The starting design was a helical, 94-residue minibinder set against ribosomal protein S8 from Basidiomycota.

Target sequence: MASVTNTSLPAILCTTLRNASRARLRCVQLMKSKQNLKIAQILLKHGFVSNVHYGTATSPVPADANGAPIAAQRIWVHLKYRNDRPVLGDLQLISKPSRRITVSTQELHRLLTGRRAQYVPPIGMGEIAIVRTGDGQLLEAREALTANAAGELVARIGPDI

Starting binder: SEKLRKEYEALGIPLINQLNEAVKQGGEIDPRDIADDDELSEAWVVAYEDYKKNGWKELAKKYAGEDLRISEKEFERTYKAAMKGMERRARENQ

Structure prediction before any mutation:
């Protein structure tokens, strides 16, 4: 782990995905967790990765995860590349455990419409953000706003420049 | 059961090792990362029981292979959060 303030599980996930993209790997394994699965599913939905499925530490085959020991189960994420550049280009944490940035629905709307809030730059075209709502659910920022929800800004994800 | 306990122990080792490496870089554990996930919570509980039975130094050897940068206080706080989260979800599913 090379990040200076990077201790949360979303931080470990971001580092893992960033390193895999820089190495041009076709796929990468994540520790199986509800949080990792939800973040990976958001990435899939928004086109940043090509596939997300269960497997094991030794096999990407989803059927092999069924009945496998808990510690051997993994989330497999298939990365996308276009013109030799990662589609999943930039992953940055916004909140840290020591400094959480929580936004209101009004502030979230500002970020999504080209304005800053709480020193967070606006969420750009082709970029998404992940929000943790008050009930602990992880949502993409625009989906959260549609549901009239807001909360902690976890991370922002954008294409490679 | 003893089989399931060993599986959670096996999950807890890489979990705690990864978090210990992250804390060495100057960060803090977010208890919600553990408490909101039943499998991670169970792994943490198994590790905490191991700590109470065998002590902090033995836990550090087993789970990290070195001294833990995670403090005992931080470890206990996350254990309490894990227990609370699992109990809450158990009631909600009744």
């Amino acid at each position: 782990m090379a990040s200076v303030t990077n201790t949360s599980l979303p931080a470990i996930l971001c580092t893992t995905l960033r390193n895999a993209s820089r190495a041009r790997l076709r796929c990468v394994q994540l520790m199986k967790s509800k949080q990792n699965l939800k973040i990976a599913q958001i990435l899939l939905k928004h086109g940043f990765v090509s596939n997300v499925h269960y497997g094991t530490a030794t096999s990407p085959v989803p059927a092999d995860a069924n009945g496998a020991p808990i510690a051997a189960q993994r989330i497999w994420v298939h990365l996308k590349y276009r013109n030799d550049r990662p589609v999943l280009g930039d992953l940055q944490l916004i909140s840290k455990p020591s400094r959480r940035i929580t936004v209101s629905t009004q502030e979230l709307h500002r970020l999504l419409t080209g304005r800053r809030a709480q020193y967070v730059p606006p969420i750009g075209m082709g970029e998404i953000a992940i929000v943790r709502t008050g009930d602990g659910q992880l949502l993409e920022a625009r989906e959260a706003l549609t549901a009239n929800a807001a909360g902690e800004l976890v991370a922002r994800i954008g294409p490679d420049i | 059961s003893e089989k399931l306990r060993k599986e959670y122990e096996a999950l807890g080792i890489p979990l705690i090792n990864q978090l210990n490496e992250a804390v060495k870089q100057g960060g803090e554990i977010d208890p919600r990362d553990i408490a909101d996930d039943d499998e991670l919570s169970e792994a943490w509980v198994v590790a905490y029981e191991d700590y109470k039975k065998n002590g902090w130094k033995e836990l550090a050897k087993k789970y990290a292979g070195e001294d833990l940068r995670i403090s005992e206080k931080e470890f206990e706080r996350t254990y309490k959060a894990a227990m609370k989260g699992m109990e809450r979800r158990a009631r909600e599913n009744q």

All structures and binding changes described here were computational predictions, not observations.

Along binder helix 1, E7, Y8 and L11 lay against target P69, I70 and A71, while L15, L19 and A22 met target M31, L9 and T7. Further on, binder D30, R32 and E39 formed salt bridges with target R100, E152 and K32, respectively. Each design made one substitution in the incumbent, the best binder so far.

## Design 1: L11→P

Binder L11, in helix 1, rested on target A71. L11→P was predicted to strongly disfavor binding. The variant could not be placed reliably on the target, probably because proline, which lacks a backbone NH, disrupted this part of the helix.

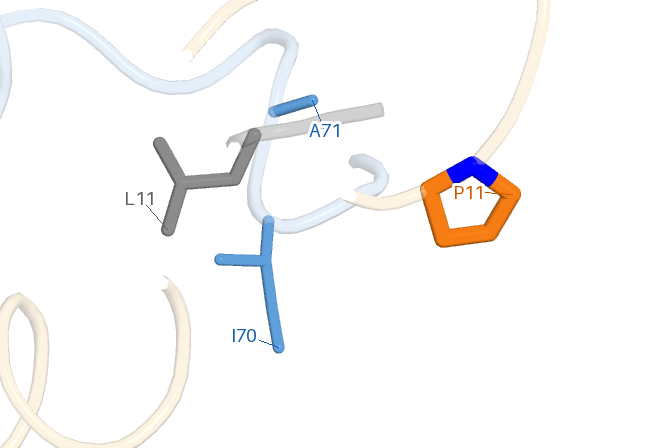
L11→P overlaid on the incumbent's pose near target I70 and A71, with the old side chain gray, the new one orange and target residues blue. Here and below, any dashes link polar atoms that lie close in one sampled model; the text counts only contacts that most of the models share.

## Design 2: Q25→A

Binder Q25, in helix 1, grazed target S3, V4 and T5. With Q25→A in place, modelled binding roughly matched that of the incumbent, which stayed. Alanine still brushed target V4 and T5, suggesting that the longer side chain added little at this stage.

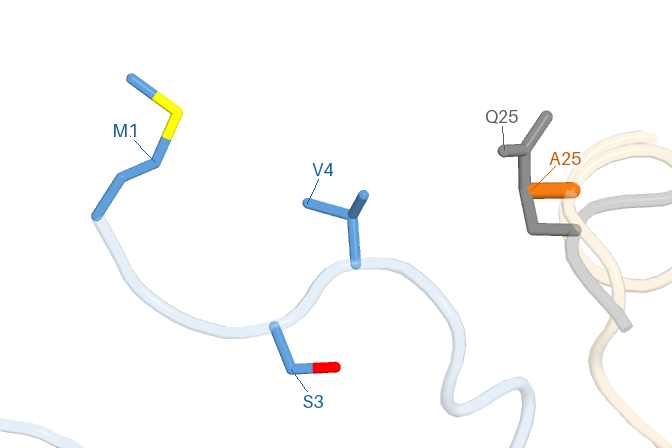
Q25→A beside target M1, S3 and V4.

## Design 3: A10→L

Binder A10, in helix 1, just reached target A71. The A10→L variant was predicted to bind about as well as the incumbent and was not kept. Leucine made the same marginal contact, so its extra nonpolar surface apparently went unused.

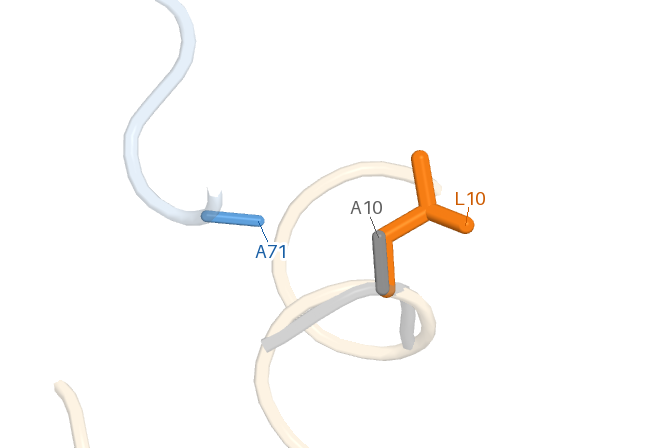
A10→L beside target A71.

## Design 4: D30→W

Binder loop residue D30 lay against target P97 and paired with target R100. For D30→W, the model expected binding to hold, and aspartate stayed. Tryptophan spread over target S8, S95, K96, P97, R100 and E152. That broader packing may have been offset by losing the salt bridge and binder E7's hydrogen bond to the target I70 backbone.

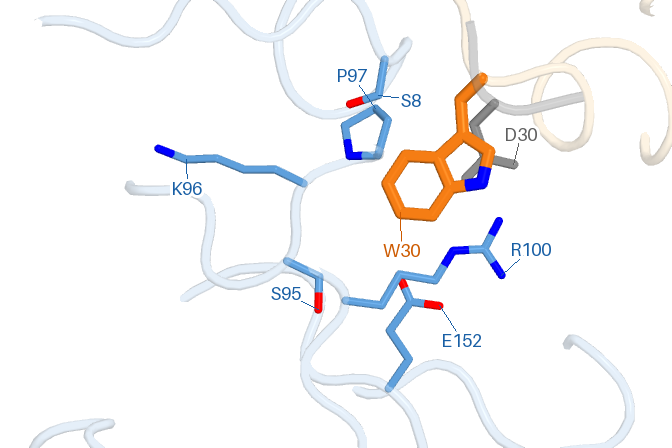
D30→W among target S8, S95, K96, P97, R100 and E152.

## Design 5: E39→D

Binder E39, in helix 3, formed a salt bridge with target K32. E39→D had an essentially neutral influence on predicted binding and was not adopted. The shorter acid gave up the bridge and settled against target I70, perhaps an even trade.

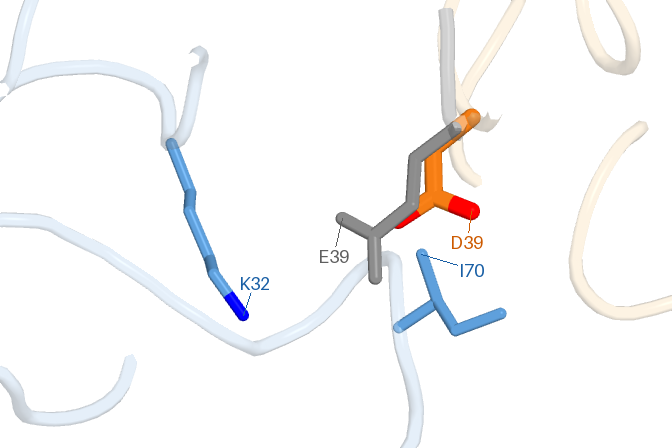
E39→D with target K32 and I70.

## Design 6: E28→F

Binder loop residue E28 touched target S98 and hydrogen-bonded through its backbone to target T7. With E28→F in place, the target was predicted to be engaged worse than by the incumbent. Phenylalanine kept the backbone bond but leaned on target P97, while binder R32 lost its packing against target R132. The ring may have unsettled the neighboring contacts.

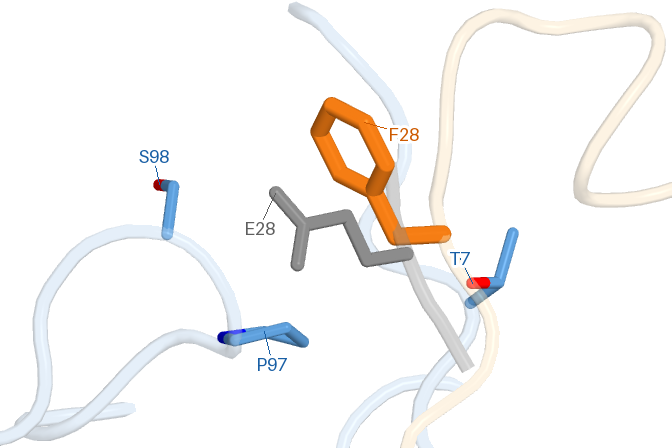
E28→F with target T7, P97 and S98.

## Design 7: P14→N

Binder P14, within helix 1, skimmed target M31. The P14→N variant was expected to bind more avidly and became the incumbent. Asparagine hydrogen-bonded to the backbone of target A71. The new bond, the removal of a proline from the helix, or both could explain the gain.

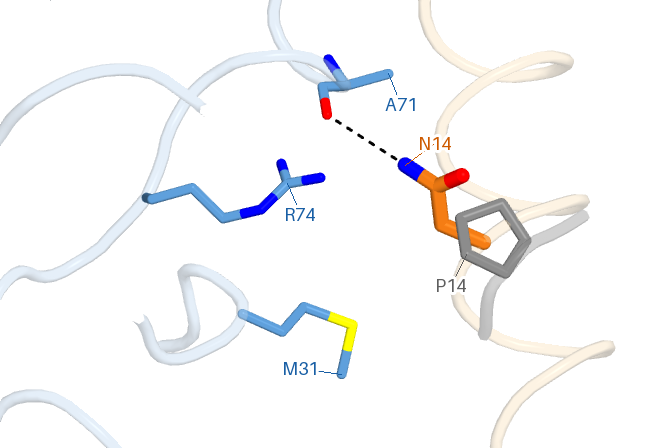
P14→N with target M31, A71 and R74.

## Design 8: L4→K

Binder L4, early in helix 1, made only glancing contact with target I70. For L4→K, the model expected binding to rise, and the substitution was carried forward. Lysine packed against target I70, plausibly through its long aliphatic stem. However, binder I29 lost a backbone hydrogen bond to target T7, so the contacts only partly explained the result.

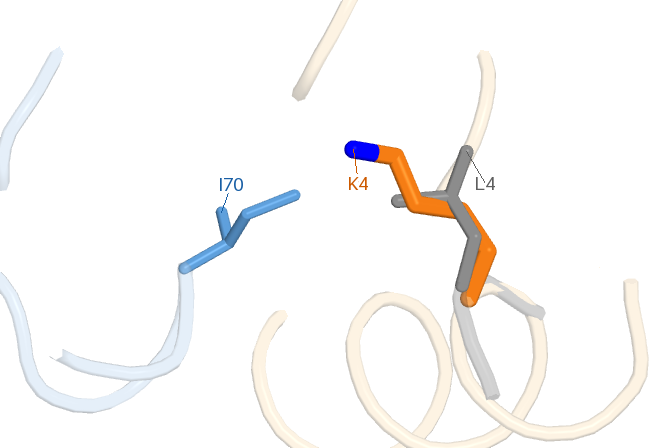
L4→K beside target I70.

## Design 9: A22→Y

Binder A22, in helix 1, sat against target T7. A22→Y heavily disfavored binding in the model. Tyrosine reached target I12 instead, while binder D37 gained packing on target S33 and binder K4 lost it on target I70. The large, rigid ring may have shifted the binder's seating.

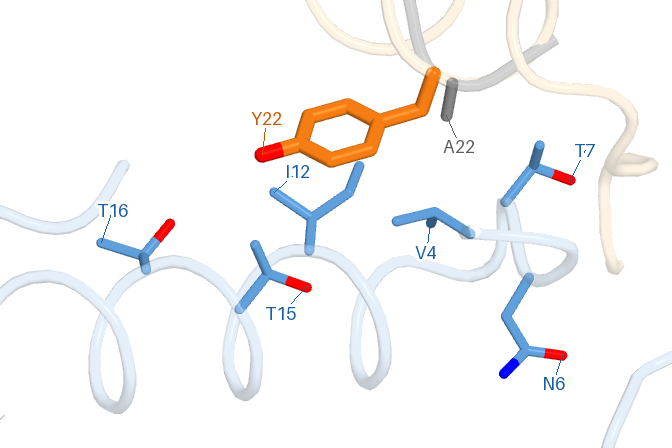
A22→Y among target V4, N6, T7, I12, T15 and T16.

## Design 10: G27→S

Binder G27, in the loop after helix 1, lightly touched target S3, T5 and T7. With G27→S in place, computed binding was far worse than the incumbent's. Serine met target N6 and T7 and hydrogen-bonded to the latter's backbone, gains that did not explain the drop. The loop possibly needed backbone angles that glycine adopts most easily.

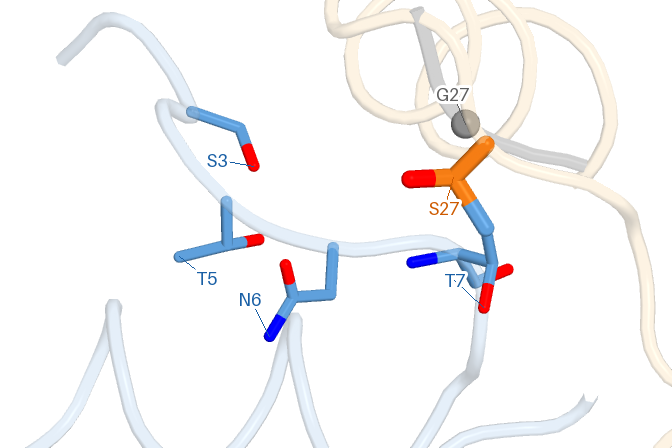
G27→S with target S3, T5, N6 and T7.

## Design 11: E7→Y

Binder E7, in helix 1, rested against target P69. The E7→Y variant was predicted to bind far less avidly than the incumbent. No dependable bound arrangement emerged, leaving the cause uncertain, though the aromatic ring may have been too bulky here.

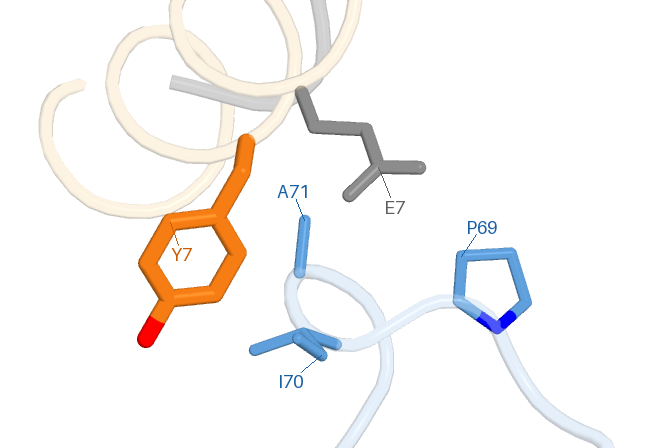
E7→Y near target P69, I70 and A71.

## Design 12: A22→L

The incumbent still had A22 against target T7. For A22→L, the model expected binding to rise, and leucine was kept. It contacted target N6, T7, S8 and I12, and binder Q18 gained packing on target L9. Binder E28's bond to target T7 became backbone-to-backbone, while binder D33 lost its bond to the target L9 backbone. Leucine seemed to fill a space that alanine left open and tyrosine fitted poorly.

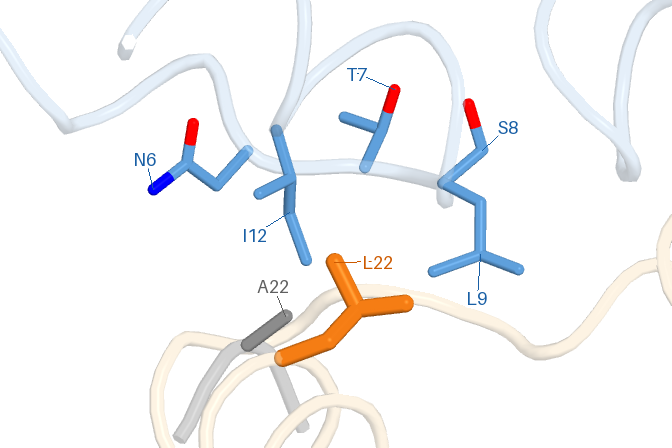
A22→L among target N6, T7, S8, L9 and I12.

## Design 13: Q18→L

Binder Q18, in helix 1, lay on target L9, I12 and M31. Q18→L was predicted to favor binding and joined the incumbent. Leucine touched the same residues, and binder D33 gained a hydrogen bond to target Q35. This hydrophobic patch probably suited a hydrocarbon better than a polar amide, which is costly to bury.

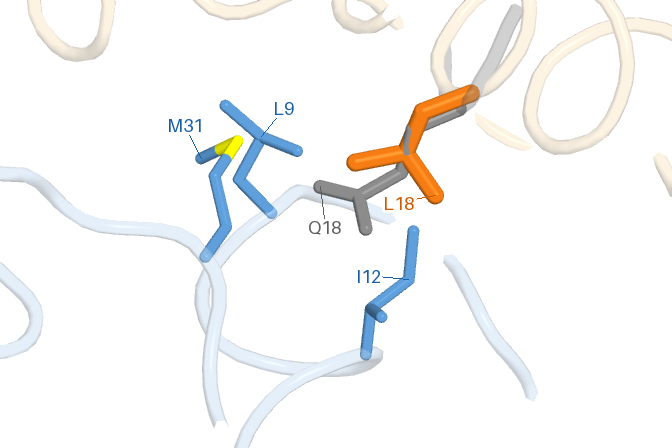
Q18→L against target L9, I12 and M31.

## Design 14: R32→S

Binder R32, in helix 2, formed a salt bridge with target E152 and lay against target R100 and R132 despite their like charge. With R32→S in place, the target was engaged far worse in the model than by the incumbent. Serine made no consistent target contact, suggesting that arginine's reach and salt bridge had outweighed any repulsion.

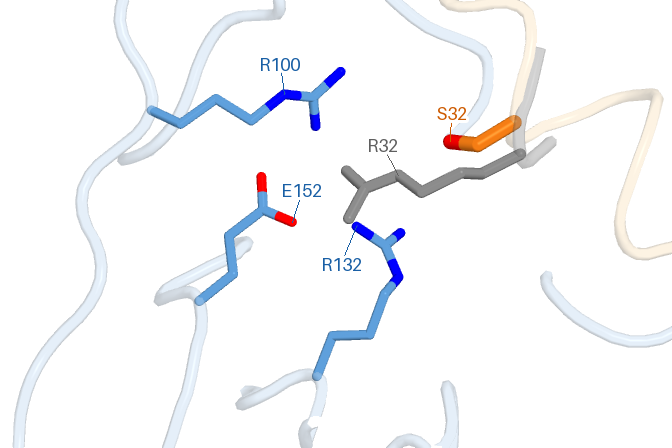
R32→S with target R100, R132 and E152.

## Design 15: L18→Y

Binder L18 covered target L9, I12 and M31. The L18→Y variant was expected to bind much less avidly than the incumbent. Tyrosine kept those partners, binder L15 gained contact with target M31, and binder D33 bonded to the target L9 backbone again. However, binder L22 and Q25 lost contacts with target N6, and binder E28 lost its backbone bond to target T7. The ring may have levered that end of helix 1 away.

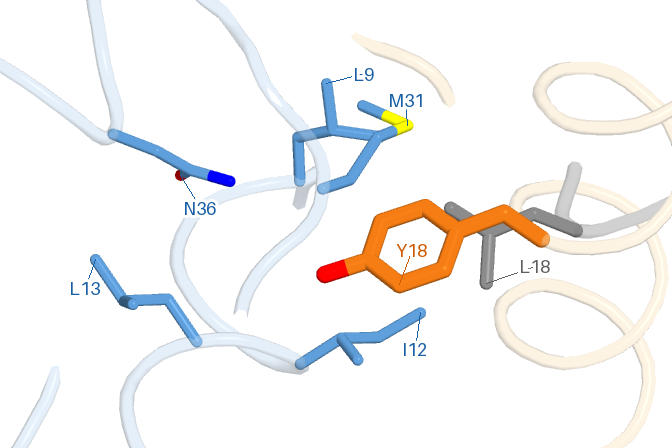
L18→Y among target L9, I12, L13, M31 and N36.

## The final design and the target's preferences

Design 13 was the best overall, carrying L4→K, P14→N, Q18→L and A22→L. It was predicted to bind far better than the starting design, with a confidently modelled interface.

Final binder: SEKKRKEYEALGINLINLLNELVKQGGEIDPRDIADDDELSEAWVVAYEDYKKNGWKELAKKYAGEDLRISEKEFERTYKAAMKGMERRARENQ

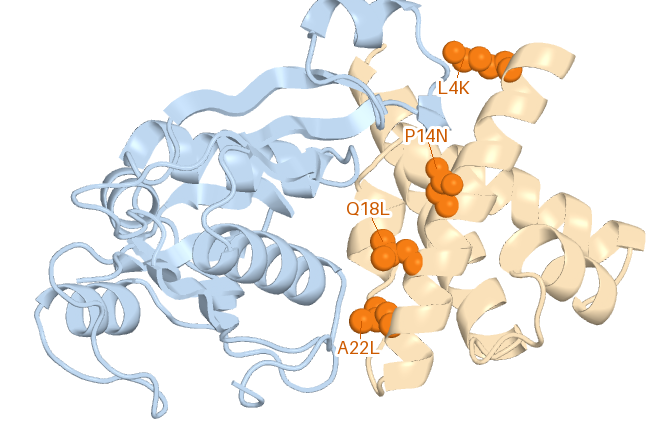
The final complex, with the target pale blue, the binder pale orange and the substituted side chains as orange spheres.

The predictions favored leucines at binder positions 18 and 22, which together with L19 covered target N6 through L9, I12 and M31. Earlier in helix 1, they favored lysine at 4 and a hydrogen-bonding asparagine at 14, with binder E7, Y8 and L11 retained against target P69 through A71. They also favored keeping the binder's loop glycine at 27 and its long, positive R32 opposite target E152, whereas the salt bridges of binder D30 and E39 could be traded for packing.

The predicted liabilities in the binder were proline at 11 or 14, serine at 27 or 32, tyrosine at 7, 18 or 22, and phenylalanine at 28. On the target's hydrophobic patch, the model preferred medium-sized aliphatic side chains to the smaller, more polar or aromatic alternatives tried.